# Mutations in a minibinder against a DUF4145 domain-containing protein

The target was a DUF4145 domain-containing protein from Lactococcus lactis.

Target sequence: METKIYSYHNASYTKFQNITIEVSLKCPYCGLPTAFVNSALIPNSNAGIAPFSHRCPNCENISYSFQITNDKEWKLGSFYPGYISDGIPEILVKHCPNFAHIYSQAQQAEQNGLTDLAGMGYRASIEFLIKDYALAFELDTIDDINKLKSLGPTISHYFNNKRKNKELLTFNAAEVVSIIGNDFTHWNKETNCDLNVLKHYTDIVIKVIEMNFDMKFPTVSRQSR

Starting binder sequence: SKRIEYMIDIIRLLKRYAEDAKARGDRAALRNYKNAMFHARKYLRELRAEAGDPDAPDVDISV

Folding the sequences together gives this model.
Amino acid sequence: METKIYSYHNASYTKFQNITIEVSLKCPYCGLPTAFVNSALIPNSNAGIAPFSHRCPNCENISYSFQITNDKEWKLGSFYPGYISDGIPEILVKHCPNFAHIYSQAQQAEQNGLTDLAGMGYRASIEFLIKDYALAFELDTIDDINKLKSLGPTISHYFNNKRKNKELLTFNAAEVVSIIGNDFTHWNKETNCDLNVLKHYTDIVIKVIEMNFDMKFPTVSRQSR
Amino acid sequence: SKRIEYMIDIIRLLKRYAEDAKARGDRAALRNYKNAMFHARKYLRELRAEAGDPDAPDVDISV
Repeated sequence: METKIYSYHNASYTKFQNITIEVSLKCPYCGLPTAFVNSALIPNSNAGIAPFSHRCPNCENISYSFQITNDKEWKLGSFYPGYISDGIPEILVKHCPNFAHIYSQAQQAEQNGLTDLAGMGYRASIEFLIKDYALAFELDTIDDINKLKSLGPTISHYFNNKRKNKELLTFNAAEVVSIIGNDFTHWNKETNCDLNVLKHYTDIVIKVIEMNFDMKFPTVSRQSR
Repeated sequence: SKRIEYMIDIIRLLKRYAEDAKARGDRAALRNYKNAMFHARKYLRELRAEAGDPDAPDVDISV
């Protein structure tokens, strides 16, 4: 985990005046580097551990840390949620907020051993990604996107009618996510594939859609001539 | 184990702050303290696993 050092001052608690704390560089919810607003949760603690809350000014979500004193300074003991969305490209965090939100929840469920919820979350994340993509690329209106009720129809609508070699490979990867992801939503499992196979194909679809966003929103500016 | 004792004390303090927030009707503070207790219990489980006592009973965080 990449971290940043903050100077912290709490006028109401003398033990926390002019101390340093170590906090994640990125928000685990939106995935952006952020300047957290930090607050001590227990102003009068005498323990060797101090709980802090960290509000992201970009998305307003709250993270938590437990700072551990080691003599004269405080160091990061733990930071929660502990997974940083390093697997979500920044361009997708910016343009695909519904995808980024549910994908991060799927990762948190996985970290907590909630494998079935994680699988459902990864499957749902691909549906949300395709819908966010369709909106961002002006392929449909919000009302038309909302008519698509599940992942299968969504894949068929945006990818199946483009049967070129590139489009076919994206369609096949998304179909694997749909088939395997259904096992995590069904009482009676059909494929018996594990979560890692689902994640692998989810990552393939993410990379293809990221490429489309990189081509539409390049980071290299034109030169004025 | 010293960190285990500290985390148990921190959870108890967070629980007291959560109960106070509930009593005054501060729903945002209550949610904040409950989330902090959830994560504190997760960290306590990690510390206990590192200390070779992964089956120790969880601390009650209900409010």

All structures were computer models, and all effects on binding were predicted from their interfaces rather than measured.

Trial 1. Tyr17Phe removed the hydroxyl from a tyrosine in the binder's first helix that lay against target Ile42. Bearing this mutation, the binder was predicted to bind far less strongly than the starting design, which remained the running best. Phe17 touched target Ile42 and Pro43, while binder Leu14 lost contact with target Leu41. The hydroxyl had formed no hydrogen bond to the target, so the contacts did not readily explain so large a loss.

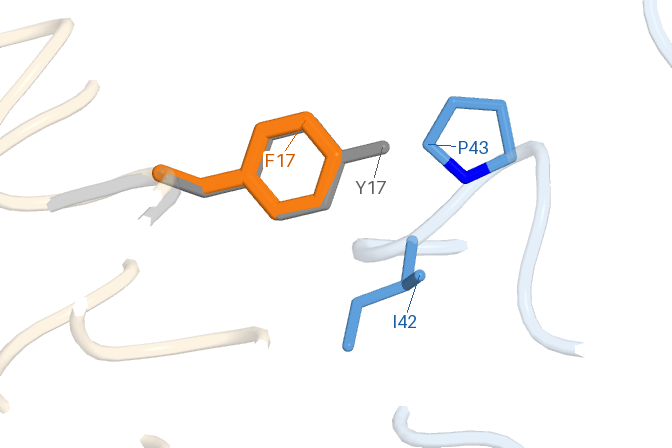
Tyr17Phe beside target Ile42 and Pro43, with the old binder laid onto the new pose, the old side chain gray, the new one orange and target residues blue. Each close-up shows one of several predicted models, with close polar atoms joined by dashes; the description keeps to bonds found in a majority of the models.

Trial 2. Ile10Val/Leu14Phe/Tyr17Gln/Tyr43Ala changed three first-helix residues that together covered target Leu41, Ile42, Ile49 and Pro51, and a second-helix tyrosine that met target Phe66, Gly77, Ser78 and Tyr80. With these swapped in, the design ended up a far weaker predicted binder and was dropped. It could not be placed reliably on the target. Loss of nonpolar surface from both helices was a plausible cause, but no single mutation could be blamed.

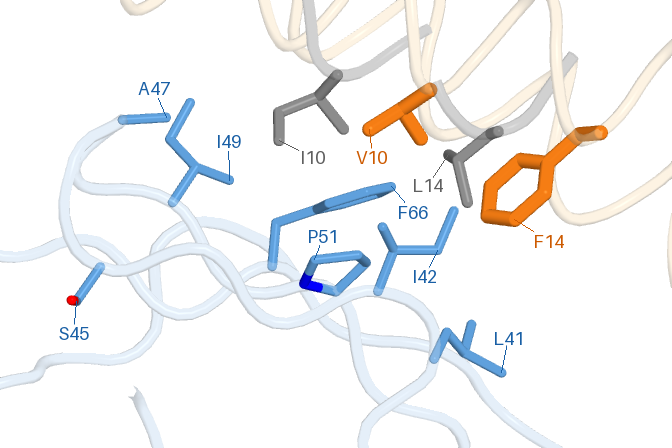
Ile10Val and Leu14Phe among target Leu41, Ile42, Ile49, Pro51 and Phe66.

Trial 3. Ile10Thr/Leu13Asp/Asn35Leu/His39Arg altered both helices. Binder Ile10 and Leu13 had shared target Ile42, while binder Asn35 and His39 had shared target Tyr64. For this variant the prediction was much worse binding, and it was set aside. Its position on the target was too uncertain to assign contacts. Burying polar or charged groups against nonpolar surface costs them their hydration, which may have contributed here.

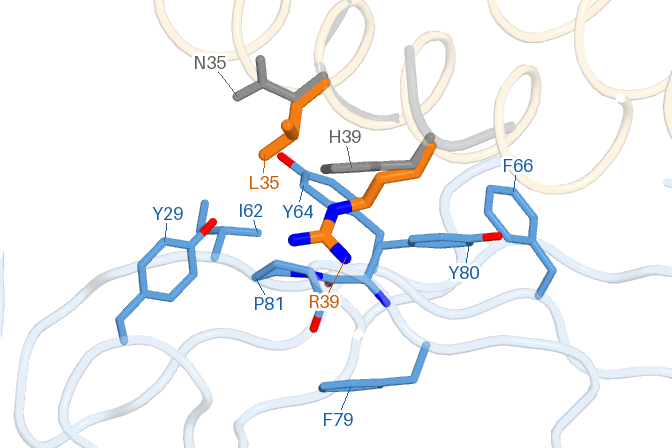
His39Arg and Asn35Leu, laid onto the earlier design's pose, near target Tyr64, Phe66 and Tyr80.

Trial 4. Met7Arg/Leu14Ile/Asn35Asp/Tyr43Phe replaced a methionine that touched target Ile49 and Phe66, along with residues facing target Leu41, Tyr64 and Tyr80, among others. Bearing these mutations, the binder was expected to bind far less strongly, so the starting design stayed. No trustworthy arrangement of the complex emerged. A charged arginine at a hydrophobic site was one possible cause, although the four effects could not be separated.

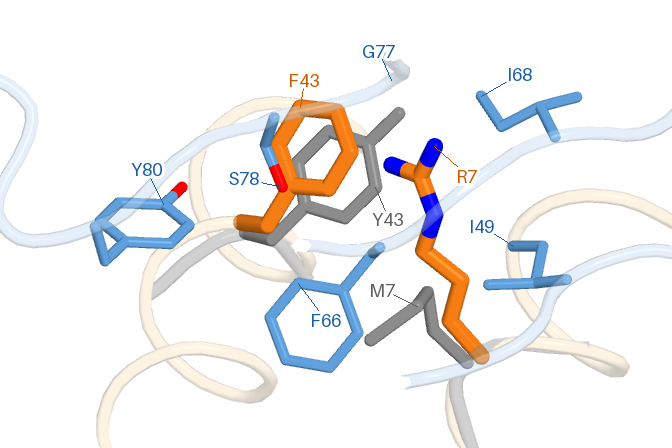
Tyr43Phe and Met7Arg, superimposed on the earlier design's pose, with target Ile49, Phe66, Ile68 and Tyr80.

Trial 5. Tyr43Phe alone changed the ring that rested on target Phe66, Gly77, Ser78 and Tyr80; the old residue also made a backbone hydrogen bond with that Tyr80. With phenylalanine swapped in, the design ended up a stronger predicted binder and became the running best. Phe43 kept the first three partners but lost its interactions with target Tyr80, and binder Leu14 left target Leu41. The site probably suited a plain hydrophobic ring, the hydrogen bond perhaps failing to repay the cost of burying a hydroxyl. In trial 4, the accompanying mutations had concealed this benefit.

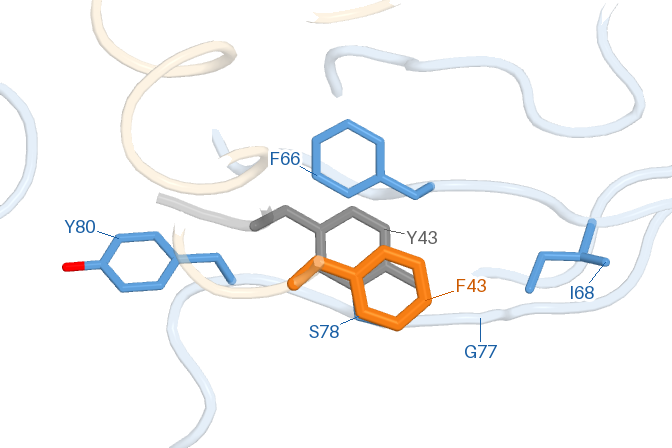
Tyr43Phe with target Phe66, Ile68, Gly77, Ser78 and Tyr80.

Trial 6. Ile10Phe put an aromatic ring where the first helix met target Ile42, Ile49 and Pro51. The prediction for this variant was far worse binding than the running best, and it was discarded. Phe10 reached target Leu41 and Phe66 but left Ile49. Binder Glu46 gained a hydrogen bond to target Ser78, whereas binder Asn32 lost one to target Tyr64, and binder Tyr6 and Leu14 also lost contacts. Changes on both helices suggested that the ring had displaced the binder.

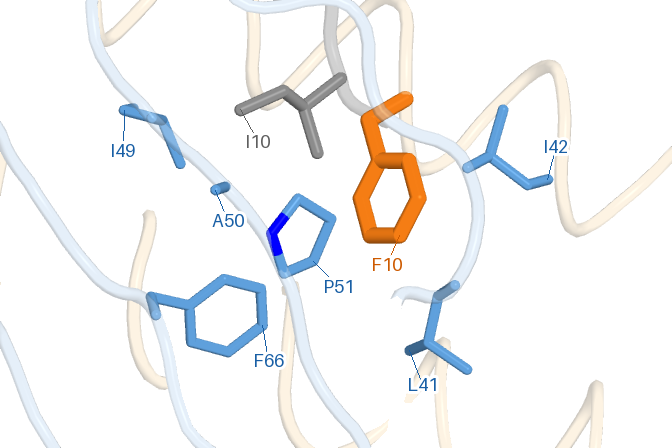
Ile10Phe among target Leu41, Ile42, Ile49, Pro51 and Phe66.

Trial 7. Ala40Ile enlarged a second-helix residue whose methyl group sat against target Phe66. Bearing isoleucine there, the binder was predicted to bind far less strongly, and the mutation was not kept. The modelling gave no dependable placement. A bulky, branched side chain probably had too little room between the helix and the target's ring.

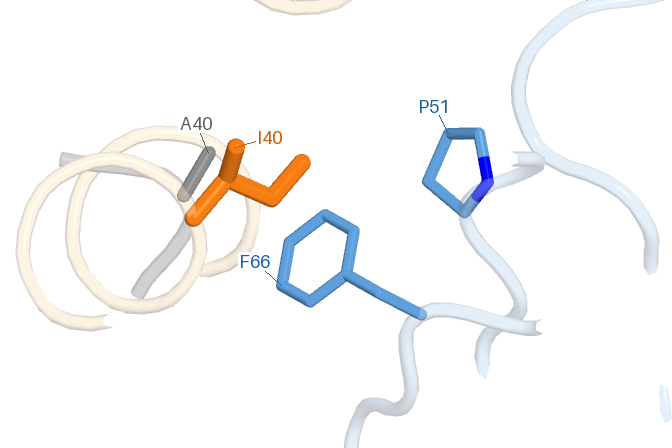
Ala40Ile, laid onto the earlier design's pose, beside target Pro51 and Phe66.

Trial 8. Tyr6Ala removed a first-helix ring that spread over target Ala47, Gly48 and Ile49. With alanine swapped in, predicted binding ended up much like that of the running best, which kept Tyr6. Ala6 touched only target Ile49, and binder Tyr33 lost contact with target Leu41. The ring's contacts with the target loop apparently added little: a residue can lie in an interface without carrying it.

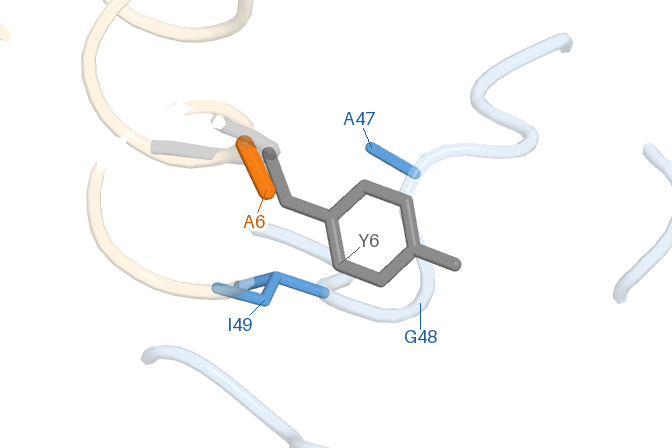
Tyr6Ala next to target Ala47, Gly48 and Ile49.

Trial 9. His39Met replaced a second-helix histidine set among target Tyr64, Phe66 and Tyr80. For this variant the computed binding was about the same, and histidine stayed. Met39 touched the same aromatic residues. A flexible nonpolar chain seemed able to stand in for the imidazole, suggesting that histidine's polar nitrogens were not essential.

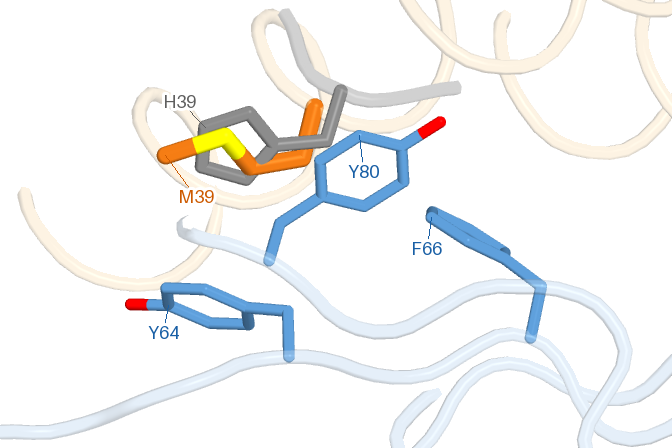
His39Met with target Tyr64, Phe66 and Tyr80.

Trial 10. Ala40Gly removed the methyl group that faced target Phe66. Bearing this mutation, the binder was predicted to bind more strongly, and Gly40 joined Phe43 in the running best. Glycine only grazed target Phe66, but binder Ile10 gained target Ala47 and Phe66, and binder Leu14 gained target Pro51; binder Arg3 lost target Ile49. Glycine usually destabilizes a helix, yet here the freed space may have let the first helix settle closer.

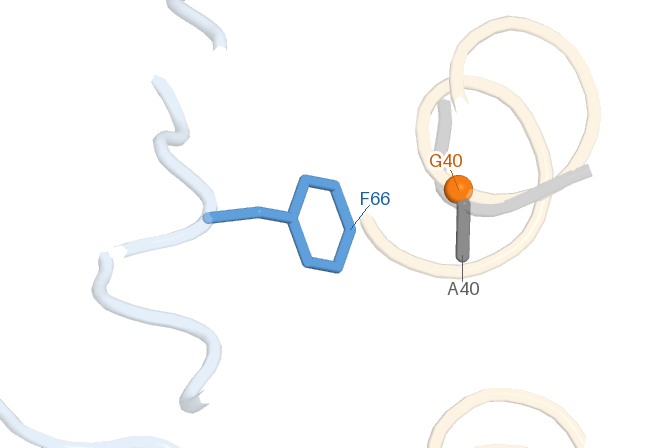
Ala40Gly opposite target Phe66.

Trial 11. Ile4Val shortened a first-helix residue that had no consistent contact with the target. With valine swapped in, the design ended up about level with the running best in predicted binding and was not adopted. Val4 likewise found no lasting partner, which probably explained the outcome. Binder Tyr17 lost contact with target Pro43 at no evident cost.

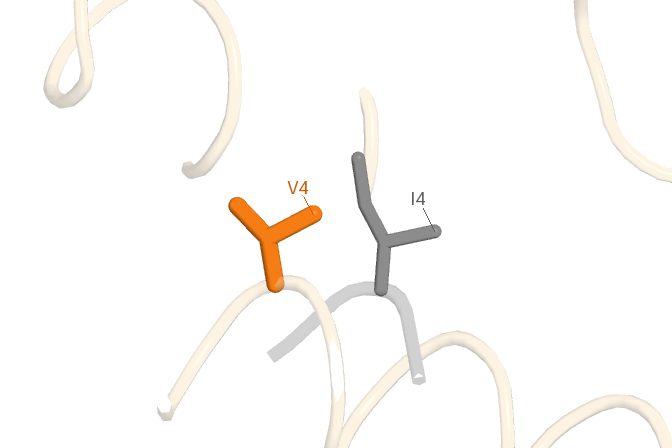
Ile4Val, with no target residue near enough to be drawn.

Trial 12. Ile10Tyr replaced an isoleucine that by then touched target Ile42, Ala47, Ile49, Pro51 and Phe66. Here the prediction was far worse binding, and isoleucine was retained. Tyr10 formed a hydrogen bond to target Ser45 but gave up target Ala47 and Phe66. Binder Arg3 regained target Ile49, while binder Tyr6, Leu14 and Lys42 lost contacts. As in trial 6, an aromatic ring appeared to fit poorly, and a new hydrogen bond did not compensate.

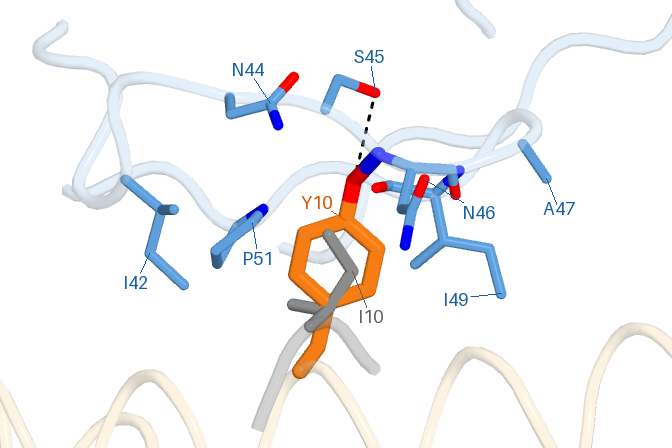
Ile10Tyr among target Ile42, Ser45, Ala47, Ile49 and Pro51.

Trial 13. Ala36Arg put a long, charged side chain on the second helix, where alanine had lightly brushed target Leu41, Tyr64 and Phe66. Bearing arginine, the binder was expected to bind far less strongly and was rejected. Its location on the target could not be established. Alanine's light contacts need not have meant spare room, and the largely nonpolar surroundings probably suited neither the bulk nor the charge.

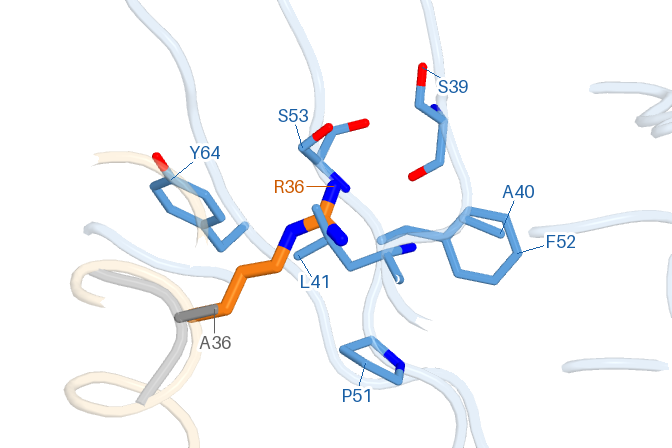
Ala36Arg, superimposed on the earlier design's pose, near target Leu41, Pro51, Phe52, Ser53 and Tyr64.

Trial 14. Leu14Ile moved the branch point of a first-helix side chain that lay on target Ile42 and Pro51. With isoleucine swapped in, the design ended up a weaker predicted binder, so leucine stayed. Ile14 kept both partners and added target Phe66, but binder Ile10 lost target Ile42, Ala47 and Phe66. The altered shape seemed to gain its contact at the expense of the neighbor one helical turn away.

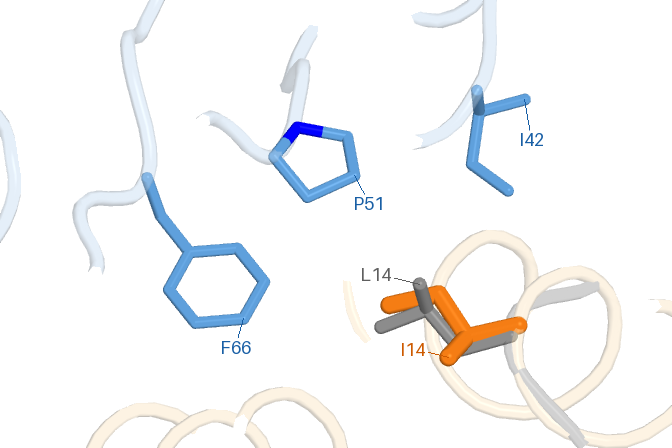
Leu14Ile with target Ile42, Pro51 and Phe66, the old binder laid onto the new pose.

Trial 15. Asp9Glu/Arg31Gln/Asn32Asp/His39Phe changed one residue with no regular target contact and three around target Tyr64. Binder Arg31 had skimmed that tyrosine, Asn32 had hydrogen-bonded to it, and His39 had touched both it and target Tyr80. The prediction for this variant was better binding, and all four mutations entered the running best. Phe39 added target Gln111, Asp32 kept the hydrogen bond and also leaned on target Tyr64, and Glu9 and Gln31 made only glancing contacts. Binder Ile10 lost target Phe66, and binder Leu14 lost target Pro51. A phenyl ring between tyrosines was a plausible source of the gain, but it was not tested alone.

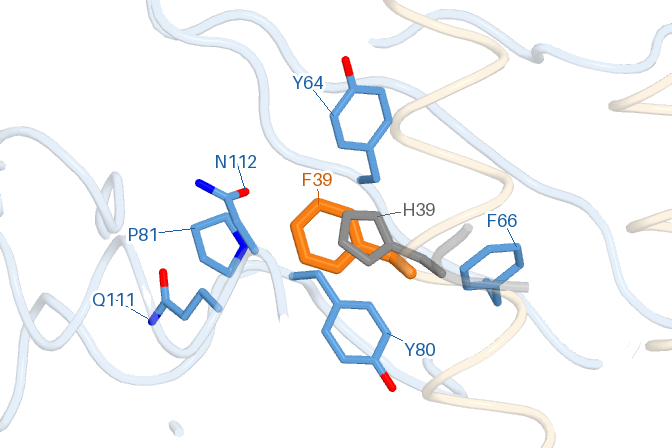
His39Phe among target Tyr64, Phe66, Tyr80 and Gln111.

Trial 16. Gly40Ala restored the methyl group where glycine scarcely reached target Phe66. Bearing alanine again, the binder had essentially unchanged predicted strength, and the running best kept glycine. Ala40 and binder Phe39 both met target Phe66, while binder Ala36 gained packing against target Tyr64 and binder Asp32 lost it. Glycine's advantage in trial 10 thus seemed to depend on the surrounding residues.

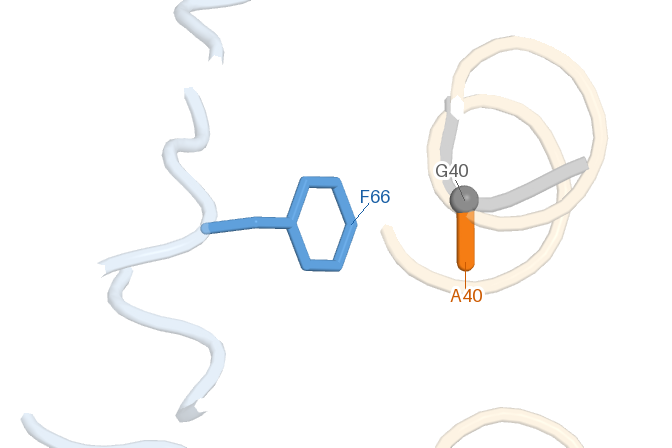
Gly40Ala opposite target Phe66.

Trial 17. Asp32Asn removed the charge from a second-helix residue that lay against target Tyr64 and hydrogen-bonded to it. With asparagine swapped back in, predicted binding ended up about equal to that of the running best, which kept aspartate. Asn32 preserved the hydrogen bond without the packing. Either side chain can accept a hydrogen bond from a tyrosine hydroxyl, so the gain in trial 15 probably arose among the other mutations.

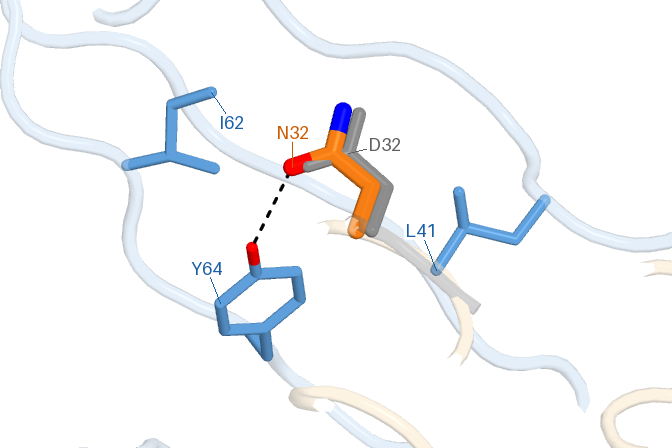
Asp32Asn near target Leu41, Ile62 and Tyr64.

Trial 18. Ala36Phe introduced a large nonpolar ring where alanine made faint contact with target Leu41, Tyr64 and Phe66. For this variant the computed binding was far worse, and alanine was kept. Phe36 touched target Leu41, Pro51, Phe52, Ser53 and Tyr64, while binder Asp32 lost its packing on that tyrosine. Since arginine had also fared badly, size was the likely common problem, and the added contacts may have reflected crowding.

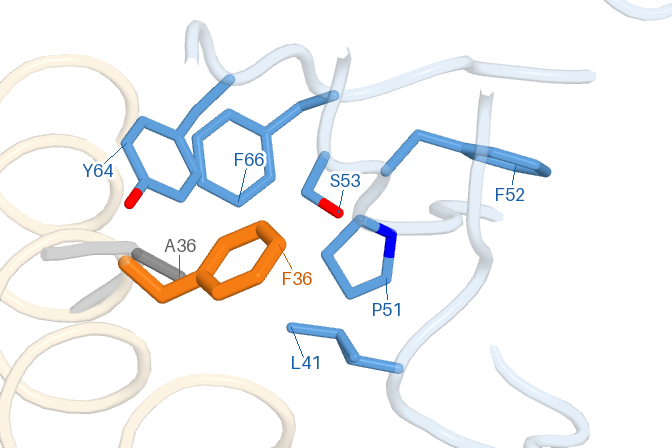
Ala36Phe among target Leu41, Pro51, Phe52, Ser53, Tyr64 and Phe66.

The best design overall came from trial 15 and carried Asp9Glu/Arg31Gln/Asn32Asp/His39Phe/Ala40Gly/Tyr43Phe. It was predicted to bind far better than the starting design, and its interface was modelled with confidence.

Final binder sequence: SKRIEYMIEIIRLLKRYAEDAKARGDRAALQDYKNAMFFGRKFLRELRAEAGDPDAPDVDISV

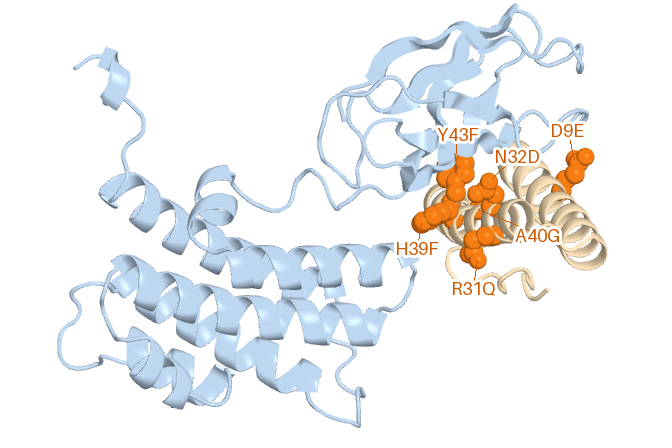
The whole final complex, with the target pale blue, the binder pale orange and the side chains that differ from the start as orange spheres.

The predictions favored a largely hydrophobic face built from two helices. On the first, binder Met7, Ile10, Leu13, Leu14 and Tyr17 covered the patch around target Ile42, Ile49 and Pro51. Isoleucine was strongly preferred to an aromatic ring at position 10, as was tyrosine to phenylalanine at 17, and leucine did better than isoleucine at 14. The ring of binder Tyr6 was dispensable.

On the second helix, which faced target Tyr64, Phe66 and Tyr80, the predictions favored phenylalanine over tyrosine at binder position 43. Position 39 accepted histidine or methionine and held phenylalanine in the best design, while aspartate and asparagine served equally at 32 as hydrogen-bond partners for target Tyr64. Small side chains were favored in the middle of this binder face, with alanine at 36 and glycine or alanine at 40. The clearest things to avoid were bulk at those two positions and aromatic rings at 10, even when they brought new contacts or a hydrogen bond.